Side-chain substitutions in a nanobody against a DUF1508 domain-containing protein

The binder covered a surface of the target, a DUF1508 domain-containing protein from Alphaproteobacteria, made up of one largely nonpolar helix face, the neighboring strands and their adjoining loops. Every complex described here was modeled, and every binding outcome was predicted from those models rather than measured.

Target sequence: MDKLYYERRDYSVVVKNRAPPPKAWRWEIYRAGNANPIKQSPIYFDTTAAARRAGKDALKMLLNKLFA

Starting nanobody (VHH) sequence: QVQLVESGGGLVQAGASLRLSCAASGSISDDFTSAFGWYRQAPGKQRELVAAIATFYGYTNYADSVKGRFTISRDRAKNMVYLQMNSLKPEDTAVYYCNFLSYRGPTKYSSWGQGTQVTVSS

Co-folded model of the target and the binder:
């Protein structure tokens, strides 16, 4: 049975290795129950830390649009 | 639908500078899943990414071969994207394309300009 409502905690940022070095990392945002990301970075990053920082910013914006 | 028109290409000597411009129009969204990019293609070679800039956060990405020489920038108010190319080399000779990409879920959507020729003579 599909979930009718989502909450802030249903959304998460994951950093993925989706390209060869040196710009290997991108952020992806997943919604609970989805196998594919619902949002993803348009550019790649040199480090997981840089990707994670950008992804946390993106998640904050998404949650504000959805639940604010 | 996004339309992109490049300009600023030309013939220059090695060591010179050029600034490419890309005028963007149409349904451009400044969201966190979109980016502008410059790509180039030399004869007989595959199109390669030169530089990209994320539209919302301004994060940039450069090919190693142009780092320190090229700078991508954006004038958000005018919907212009620029590529400042310094210390040009003959190997930079190519057709340069402006690109706008966006994601909807895992699906990537791209729009391309017609390109502008850059030729660097030795």
């Amino acid at each position: 049975m599909d979930k009718l409502y989502y909450e802030r905690r249903d959304y998460s940022v994951v950093v993925k290795n989706r390209a060869p070095p040196p710009k290997a990392w991108r952020w992806e945002i997943y919604r609970a129950g989805n196998a594919n990301p619902i949002k993803q970075s348009p550019i790649y990053f040199d480090t997981t830390a840089a990707a994670r920082r950008a992804g946390k910013d993106a998640l904050k914006m998404l949650l504000n649009k959805l639940f604010a | 639908q996004v339309q992109l028109v490049e300009s600023g290409g030309g013939l220059v000597q090695a060591g010179a500078s050029l600034r490419l411009s890309c005028a963007a129009s149409g349904s451009i969204s400044d969201d966190f899943t979109s980016a502008f990019g410059w790509y180039r293609q030399a004869p007989g070679k595959q199109r390669e990414l030169v530089a990209a800039i994320a539209t919302f956060y301004g994060y940039t990405n450069y090919a190693d071969s142009v780092k320190g020489r090229f700078t991508i920038s954006r004038d958000r108010a005018k919907n212009m994207v620029y590529l400042q190319m310094n210390s040009l080399k003959p190997e930079d000779t190519a057709v340069y394309y402006c690109n706008f990409l966006s994601y909807r879920g895992p699906t990537k959507y791209s729009s391309w300009g017609q390109g502008t020729q850059v030729t660097v003579s030795s």

Residues were numbered sequentially along each chain, without an antibody scheme. Initially, binder F32 in CDR1 and F56, Y57 and Y59 in CDR2 met the helix, while CDR3 lay along target Q40 and P42. Each round made substitutions in the current lead, the best binder up to that point.

1. N61D placed an acid in CDR2, where the asparagine had rested against target K23. The substitution was predicted to destabilize the complex and was dropped. No reliable binding pose emerged, and the original contact did not explain the result, since an acid might ordinarily suit a neighboring lysine.

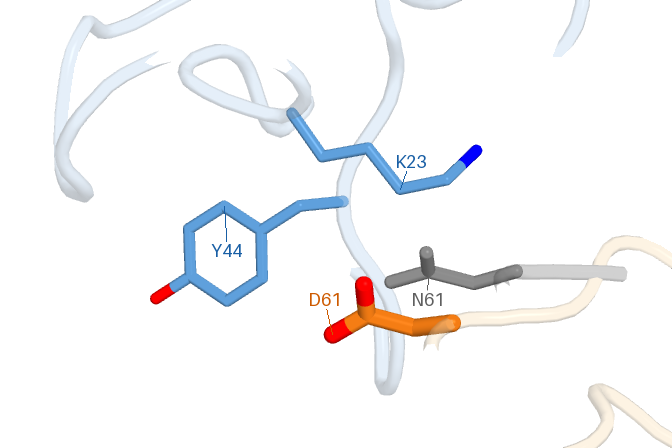
Binder N61D beside target K23 and Y44, with the old side chain gray, the new one orange and target residues blue. Dashes in these pictures mark polar contacts in a single prediction; the text follows the consensus of the predictions, so the two can differ.

2. S34D and Y103R were combined. S34 in CDR1 had grazed target P42, and Y103 in CDR3 had lain against target Q40 and P42. The pair was expected to hurt binding and was discarded. The variant could not be placed with confidence; either new charge may have been unsuitable beside the nonpolar proline.

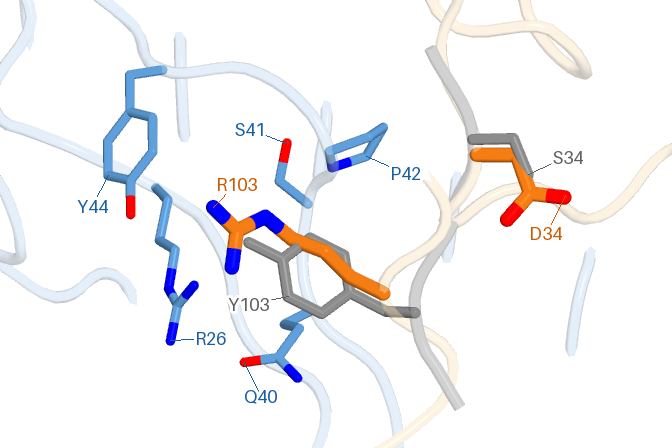
Binder S34D and Y103R near target R26, Q40, S41, P42 and Y44.

3. F32M replaced a CDR1 ring that touched target W27, K39, A58 and L62, while R104V replaced a CDR3 residue without a lasting target contact. Predicted to stabilize the complex, the pair entered the current lead. M32 kept target W27, A58 and L62 and exchanged K39 for M61, V104 made no consistent contact, and binder framework K67 gained a salt bridge to target D46. Flexible methionine may have fitted this hydrophobic patch better, although neither substitution was tested alone.

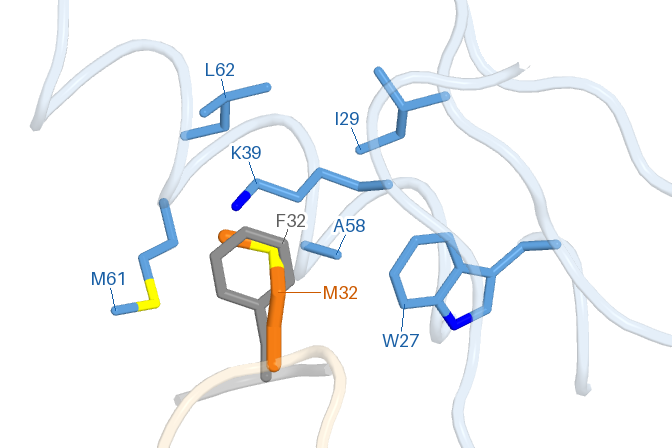
Binder F32M among target W27, I29, K39, A58, M61 and L62.

4. P106T exchanged a CDR3 proline that leaned on target N36. Predicted stability was essentially unchanged, so proline stayed. Threonine reached both N36 and P37 of the target, but the added loop contact apparently counted for little.

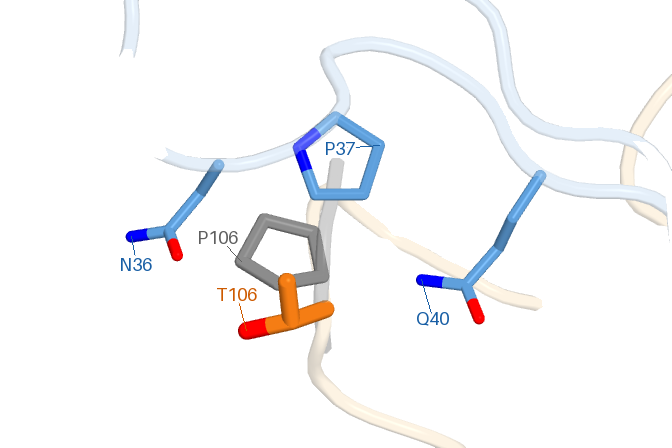
Binder P106T beside target N36, P37 and Q40.

5. Y103G removed a CDR3 side chain that now hydrogen-bonded to target R26 and covered Q40, S41 and P42. This was expected to hurt binding severely, and tyrosine was retained. No dependable pose was found, plausibly because glycine gave up the ring's packing and loosened the loop.

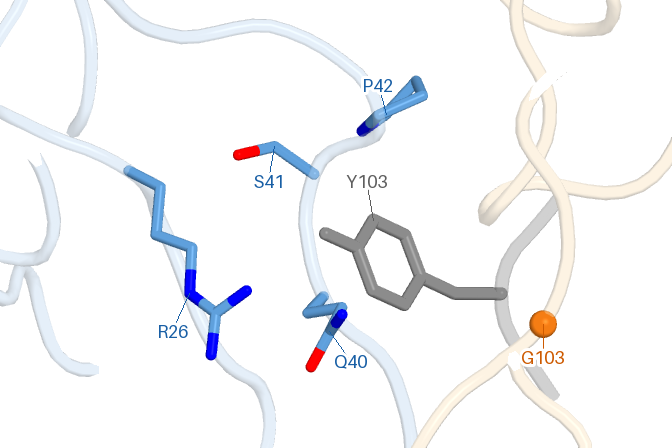
Binder Y103G with target R26, Q40, S41 and P42.

6. T33K and S34A altered adjacent CDR1 residues, the first lying against target K39 and the second skimming target P42. Together they were predicted to destabilize the complex greatly, and neither was kept. The binding geometry was uncertain. Repulsion between the new lysine and target K39 was possible, but could not be separated from the loss of serine.

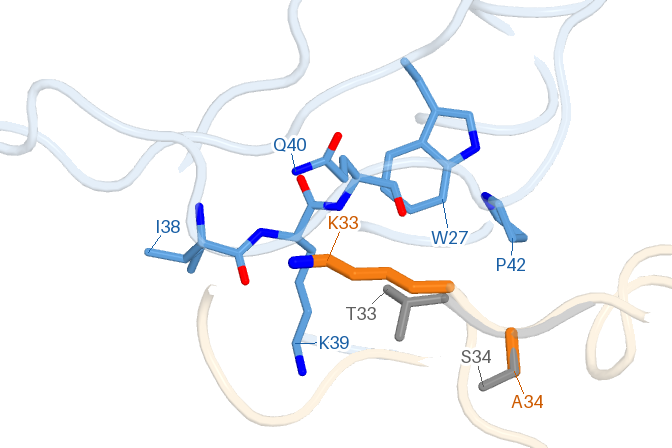
Binder T33K and S34A, overlaid on the earlier pose, near target K39, Q40 and P42.

7. T33R changed the same neighbor of target K39, and G105N replaced a CDR3 glycine whose backbone hydrogen-bonded to target Q40. The combination was expected to hurt considerably and was set aside. It yielded no trustworthy pose. Arginine may have repelled the target lysine, or asparagine may have disturbed a backbone shape that glycine allowed.

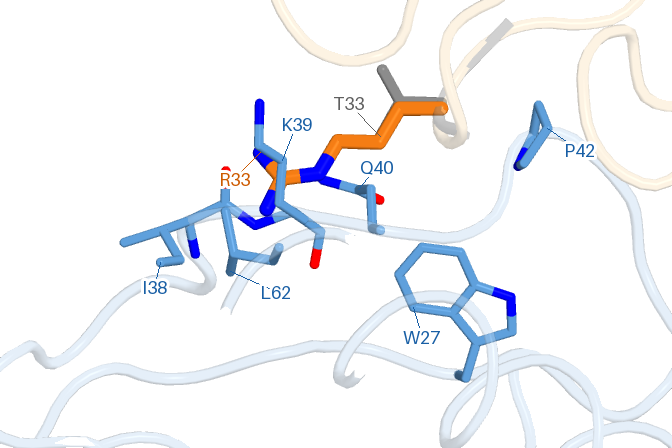
Binder T33R, overlaid on the earlier pose, near target W27, K39, Q40 and P42.

8. L101W enlarged a CDR3 residue that sat against target P42. It was expected neither to help nor to hurt, and leucine remained. Tryptophan preserved the contact and added a hydrogen bond to the proline's backbone, a gain perhaps offset by the cost of displacing water or accommodating the ring.

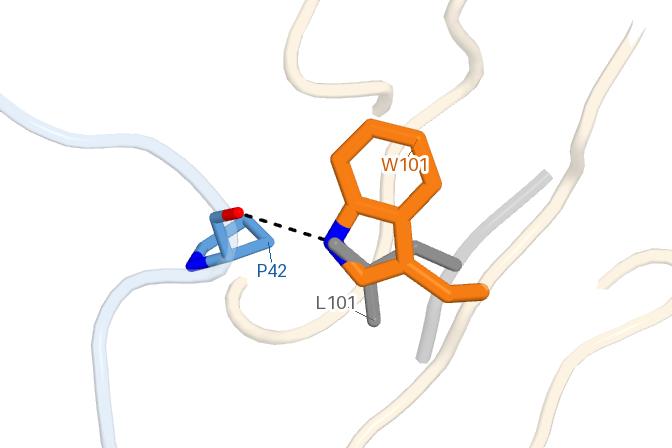
Binder L101W beside target P42.

9. A35K and Y59I were introduced together. A35 in CDR1 had touched target P42, while Y59 in CDR2 had contacted target F45 and A54 and hydrogen-bonded to target D57. The prediction was a strongly destabilized complex, and the current lead stood. With no credible pose, both crowding by lysine and loss of the tyrosine contacts remained possible causes.

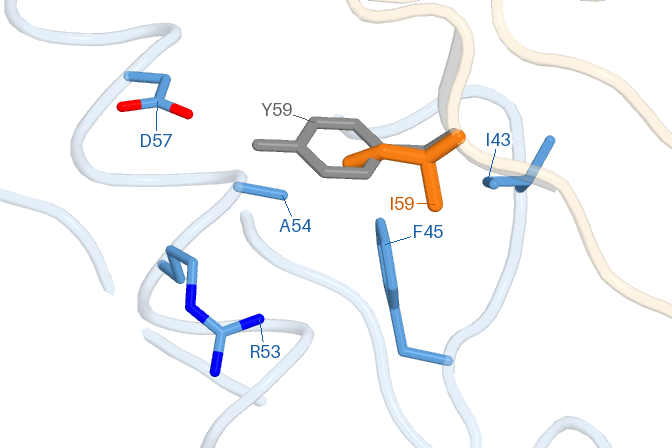
Binder Y59I, overlaid on the earlier pose, near target I43, F45, A54 and D57.

10. Y57F removed the hydroxyl from a CDR2 tyrosine that, in the current lead, only brushed target A58. The substitution was expected to help binding and was carried forward. Phenylalanine settled against target D57 and A58, suggesting that the ring lay more readily on the helix without a polar tip to accommodate.

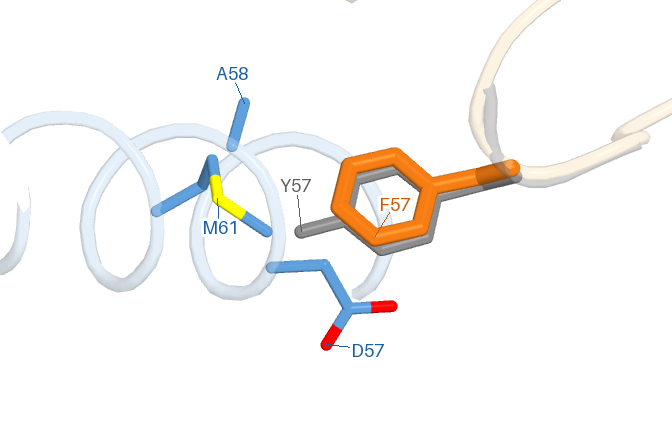
Binder Y57F beside target D57, A58 and M61.

11. S34V put a branched, nonpolar side chain where the CDR1 serine had lightly touched target P42. It was predicted to destabilize the complex severely, so serine stayed. The variant had no well-defined pose. So faint a contact did not explain so large an effect; serine may instead have supported the shape of CDR1.

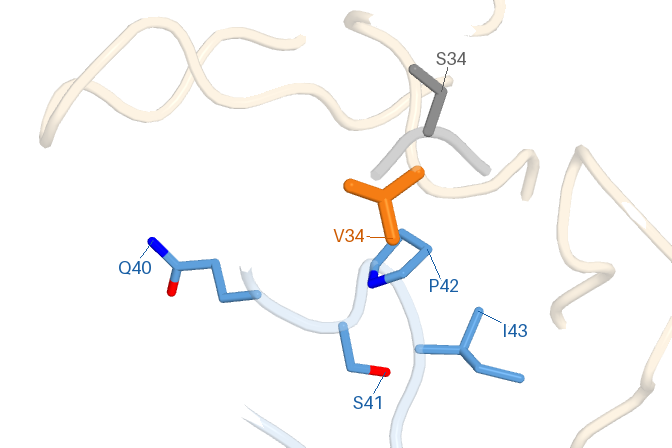
Binder S34V, overlaid on the earlier pose, near target Q40, S41, P42 and I43.

12. P106D replaced the CDR3 proline, now in glancing contact with target P37 and Q40. No appreciable change in stability was predicted, and the substitution was not adopted. Aspartate hydrogen-bonded to target N36, but, as with threonine, a new contact on this loop seemed to add little.

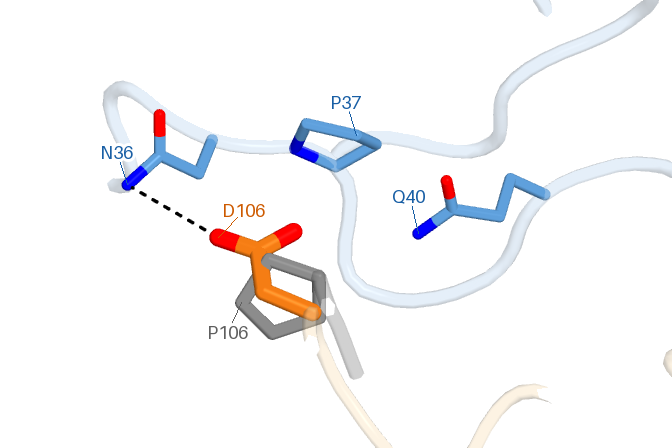
Binder P106D beside target N36, P37 and Q40.

13. T33R alone replaced the CDR1 threonine resting on target K39. It was expected to hurt, leaving the current lead unchanged. Arginine only skimmed target K39 and P42. Binder A54 gained contact with target I43, but binder M32 lost target W27 and binder Y103 lost target S41. A long cation beside a lysine probably shifted the surrounding interface.

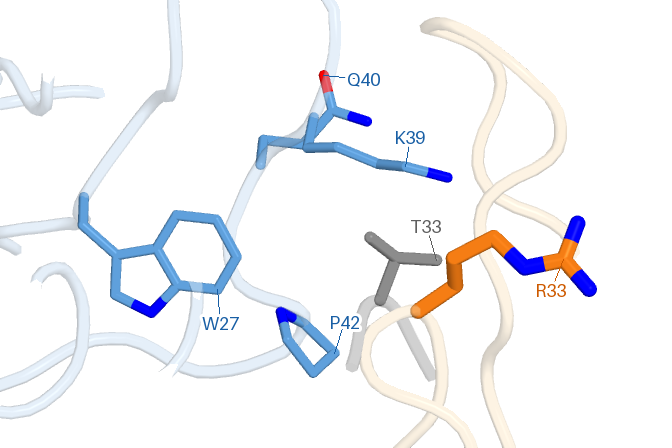
Binder T33R with target W27, K39, Q40 and P42.

14. Y59F and Y103A changed two binder tyrosines. On the target, Y59 had touched F45 and A54 and hydrogen-bonded to D57, while Y103 had covered Q40 through P42 and hydrogen-bonded to R26. The pair was predicted to destabilize the complex greatly and was rejected. No pose was convincing. Losing both hydroxyls and one ring was the likely cause, with each substitution's share unresolved.

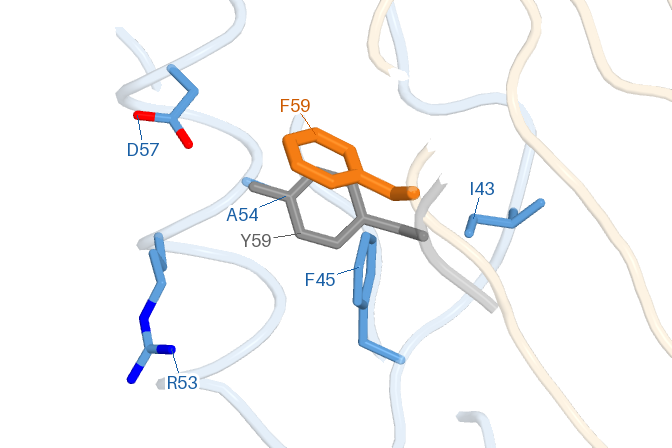
Binder Y59F among target I43, F45, R53, A54 and D57.

15. P106T was paired with S110E, also in CDR3. The proline had grazed target P37 and Q40, and the serine had no persistent target contact. This combination was predicted to stabilize the complex and became the current lead. T106 rested on target P37, E110 found no steady partner, and binder Y103 lost its hydrogen bond to target R26. These contacts did not explain the gain. P106T alone had been neutral in an earlier lead, so S110E may have contributed, but it was never isolated.

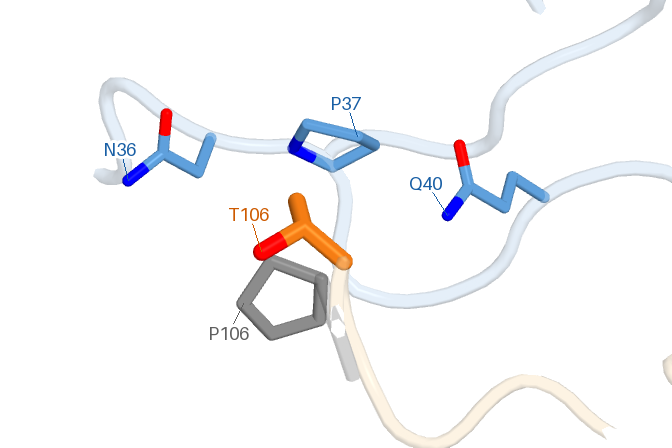
Binder P106T near target N36, P37 and Q40.

16. T33N substituted an uncharged amide for the CDR1 threonine against target K39. The change was expected to hurt binding and was not kept. Asparagine made only marginal contact with target K39, Q40 and P42, although binder M32 picked up K39. Charge alone therefore seemed insufficient to explain this position, and threonine's compact, branched shape probably mattered.

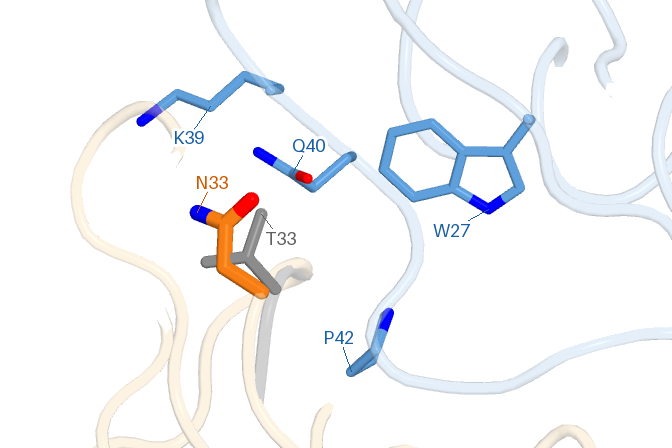
Binder T33N with target W27, K39, Q40 and P42.

17. Y103H put a smaller, more polar ring in place of the CDR3 tyrosine spanning target Q40, S41 and P42. Histidine was predicted to destabilize the complex, and tyrosine remained. Only the contact with target Q40 survived, suggesting that the position needed a ring broad enough to reach the proline.

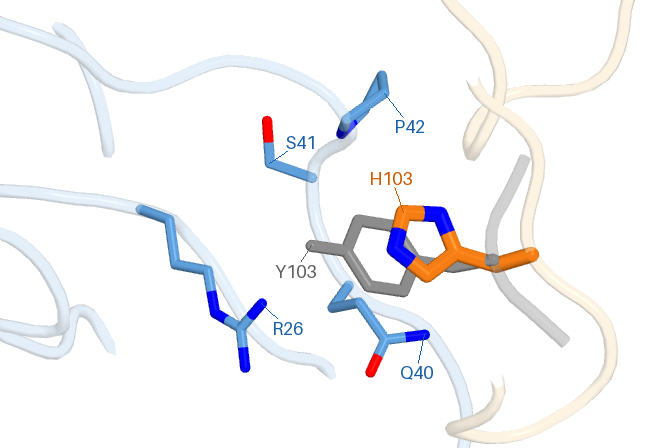
Binder Y103H beside target R26, Q40, S41 and P42.

18. Y59I alone replaced the CDR2 tyrosine that contacted target F45 and A54 and hydrogen-bonded to target D57. Expected to hurt binding, it was discarded. Isoleucine touched only target I43; elsewhere, binder Y103 regained its hydrogen bond to target R26 and binder T106 reached target N36. These gains apparently did not make up for tyrosine's link between the target's loop and helix.

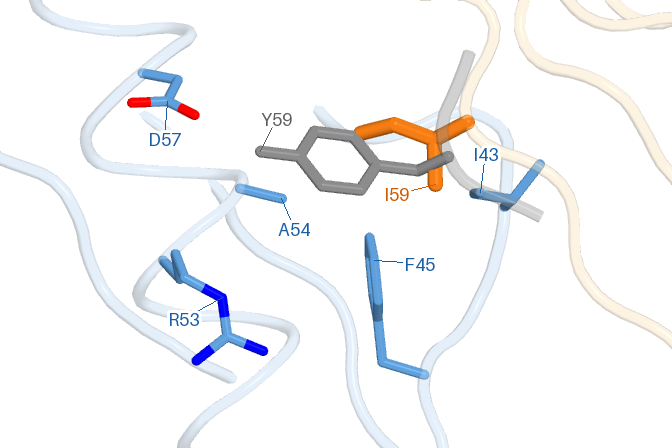
Binder Y59I among target I43, F45, R53, A54 and D57.

The best design overall came from round 15 and carried F32M, Y57F, R104V, P106T and S110E. It was predicted to form a far more stable complex than the starting nanobody, with moderate confidence in the modeled interface.

Final nanobody sequence: QVQLVESGGGLVQAGASLRLSCAASGSISDDMTSAFGWYRQAPGKQRELVAAIATFFGYTNYADSVKGRFTISRDRAKNMVYLQMNSLKPEDTAVYYCNFLSYVGTTKYESWGQGTQVTVSS

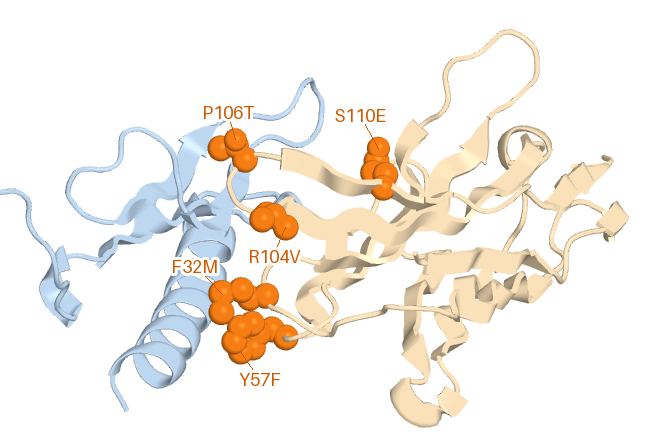
The whole final complex, with the target pale blue, the binder pale orange and side chains that differ from the start as orange spheres.

The predictions favored nonpolar coverage of the target's helix, with binder M32 against target W27, A58, M61 and L62, and binder F56 and F57 both reaching target M61. They also favored two binder tyrosines, Y59 linking target F45, A54 and D57, and Y103 lying across target Q40 through P42. Binder A35 and L101 added packing on that proline, and the backbone of binder G105 bonded to target Q40. Among the polar contacts, binder D64 and K67 formed salt bridges with target K23 and D46, respectively, while binder N61 hydrogen-bonded to target D46 and the Y44 backbone. That nearby acid may explain why asparagine was preferred over aspartate.

In CDR1, the predictions favored the small, hydroxyl-bearing T33 and S34. Binder positions 101 and 106 tolerated the alternatives tried, although extra contacts there brought no clear benefit alone. The changes to avoid were longer or cationic side chains at binder position 33, valine at 34, an acid at 61, and loss of the tyrosine ring at 59 or 103.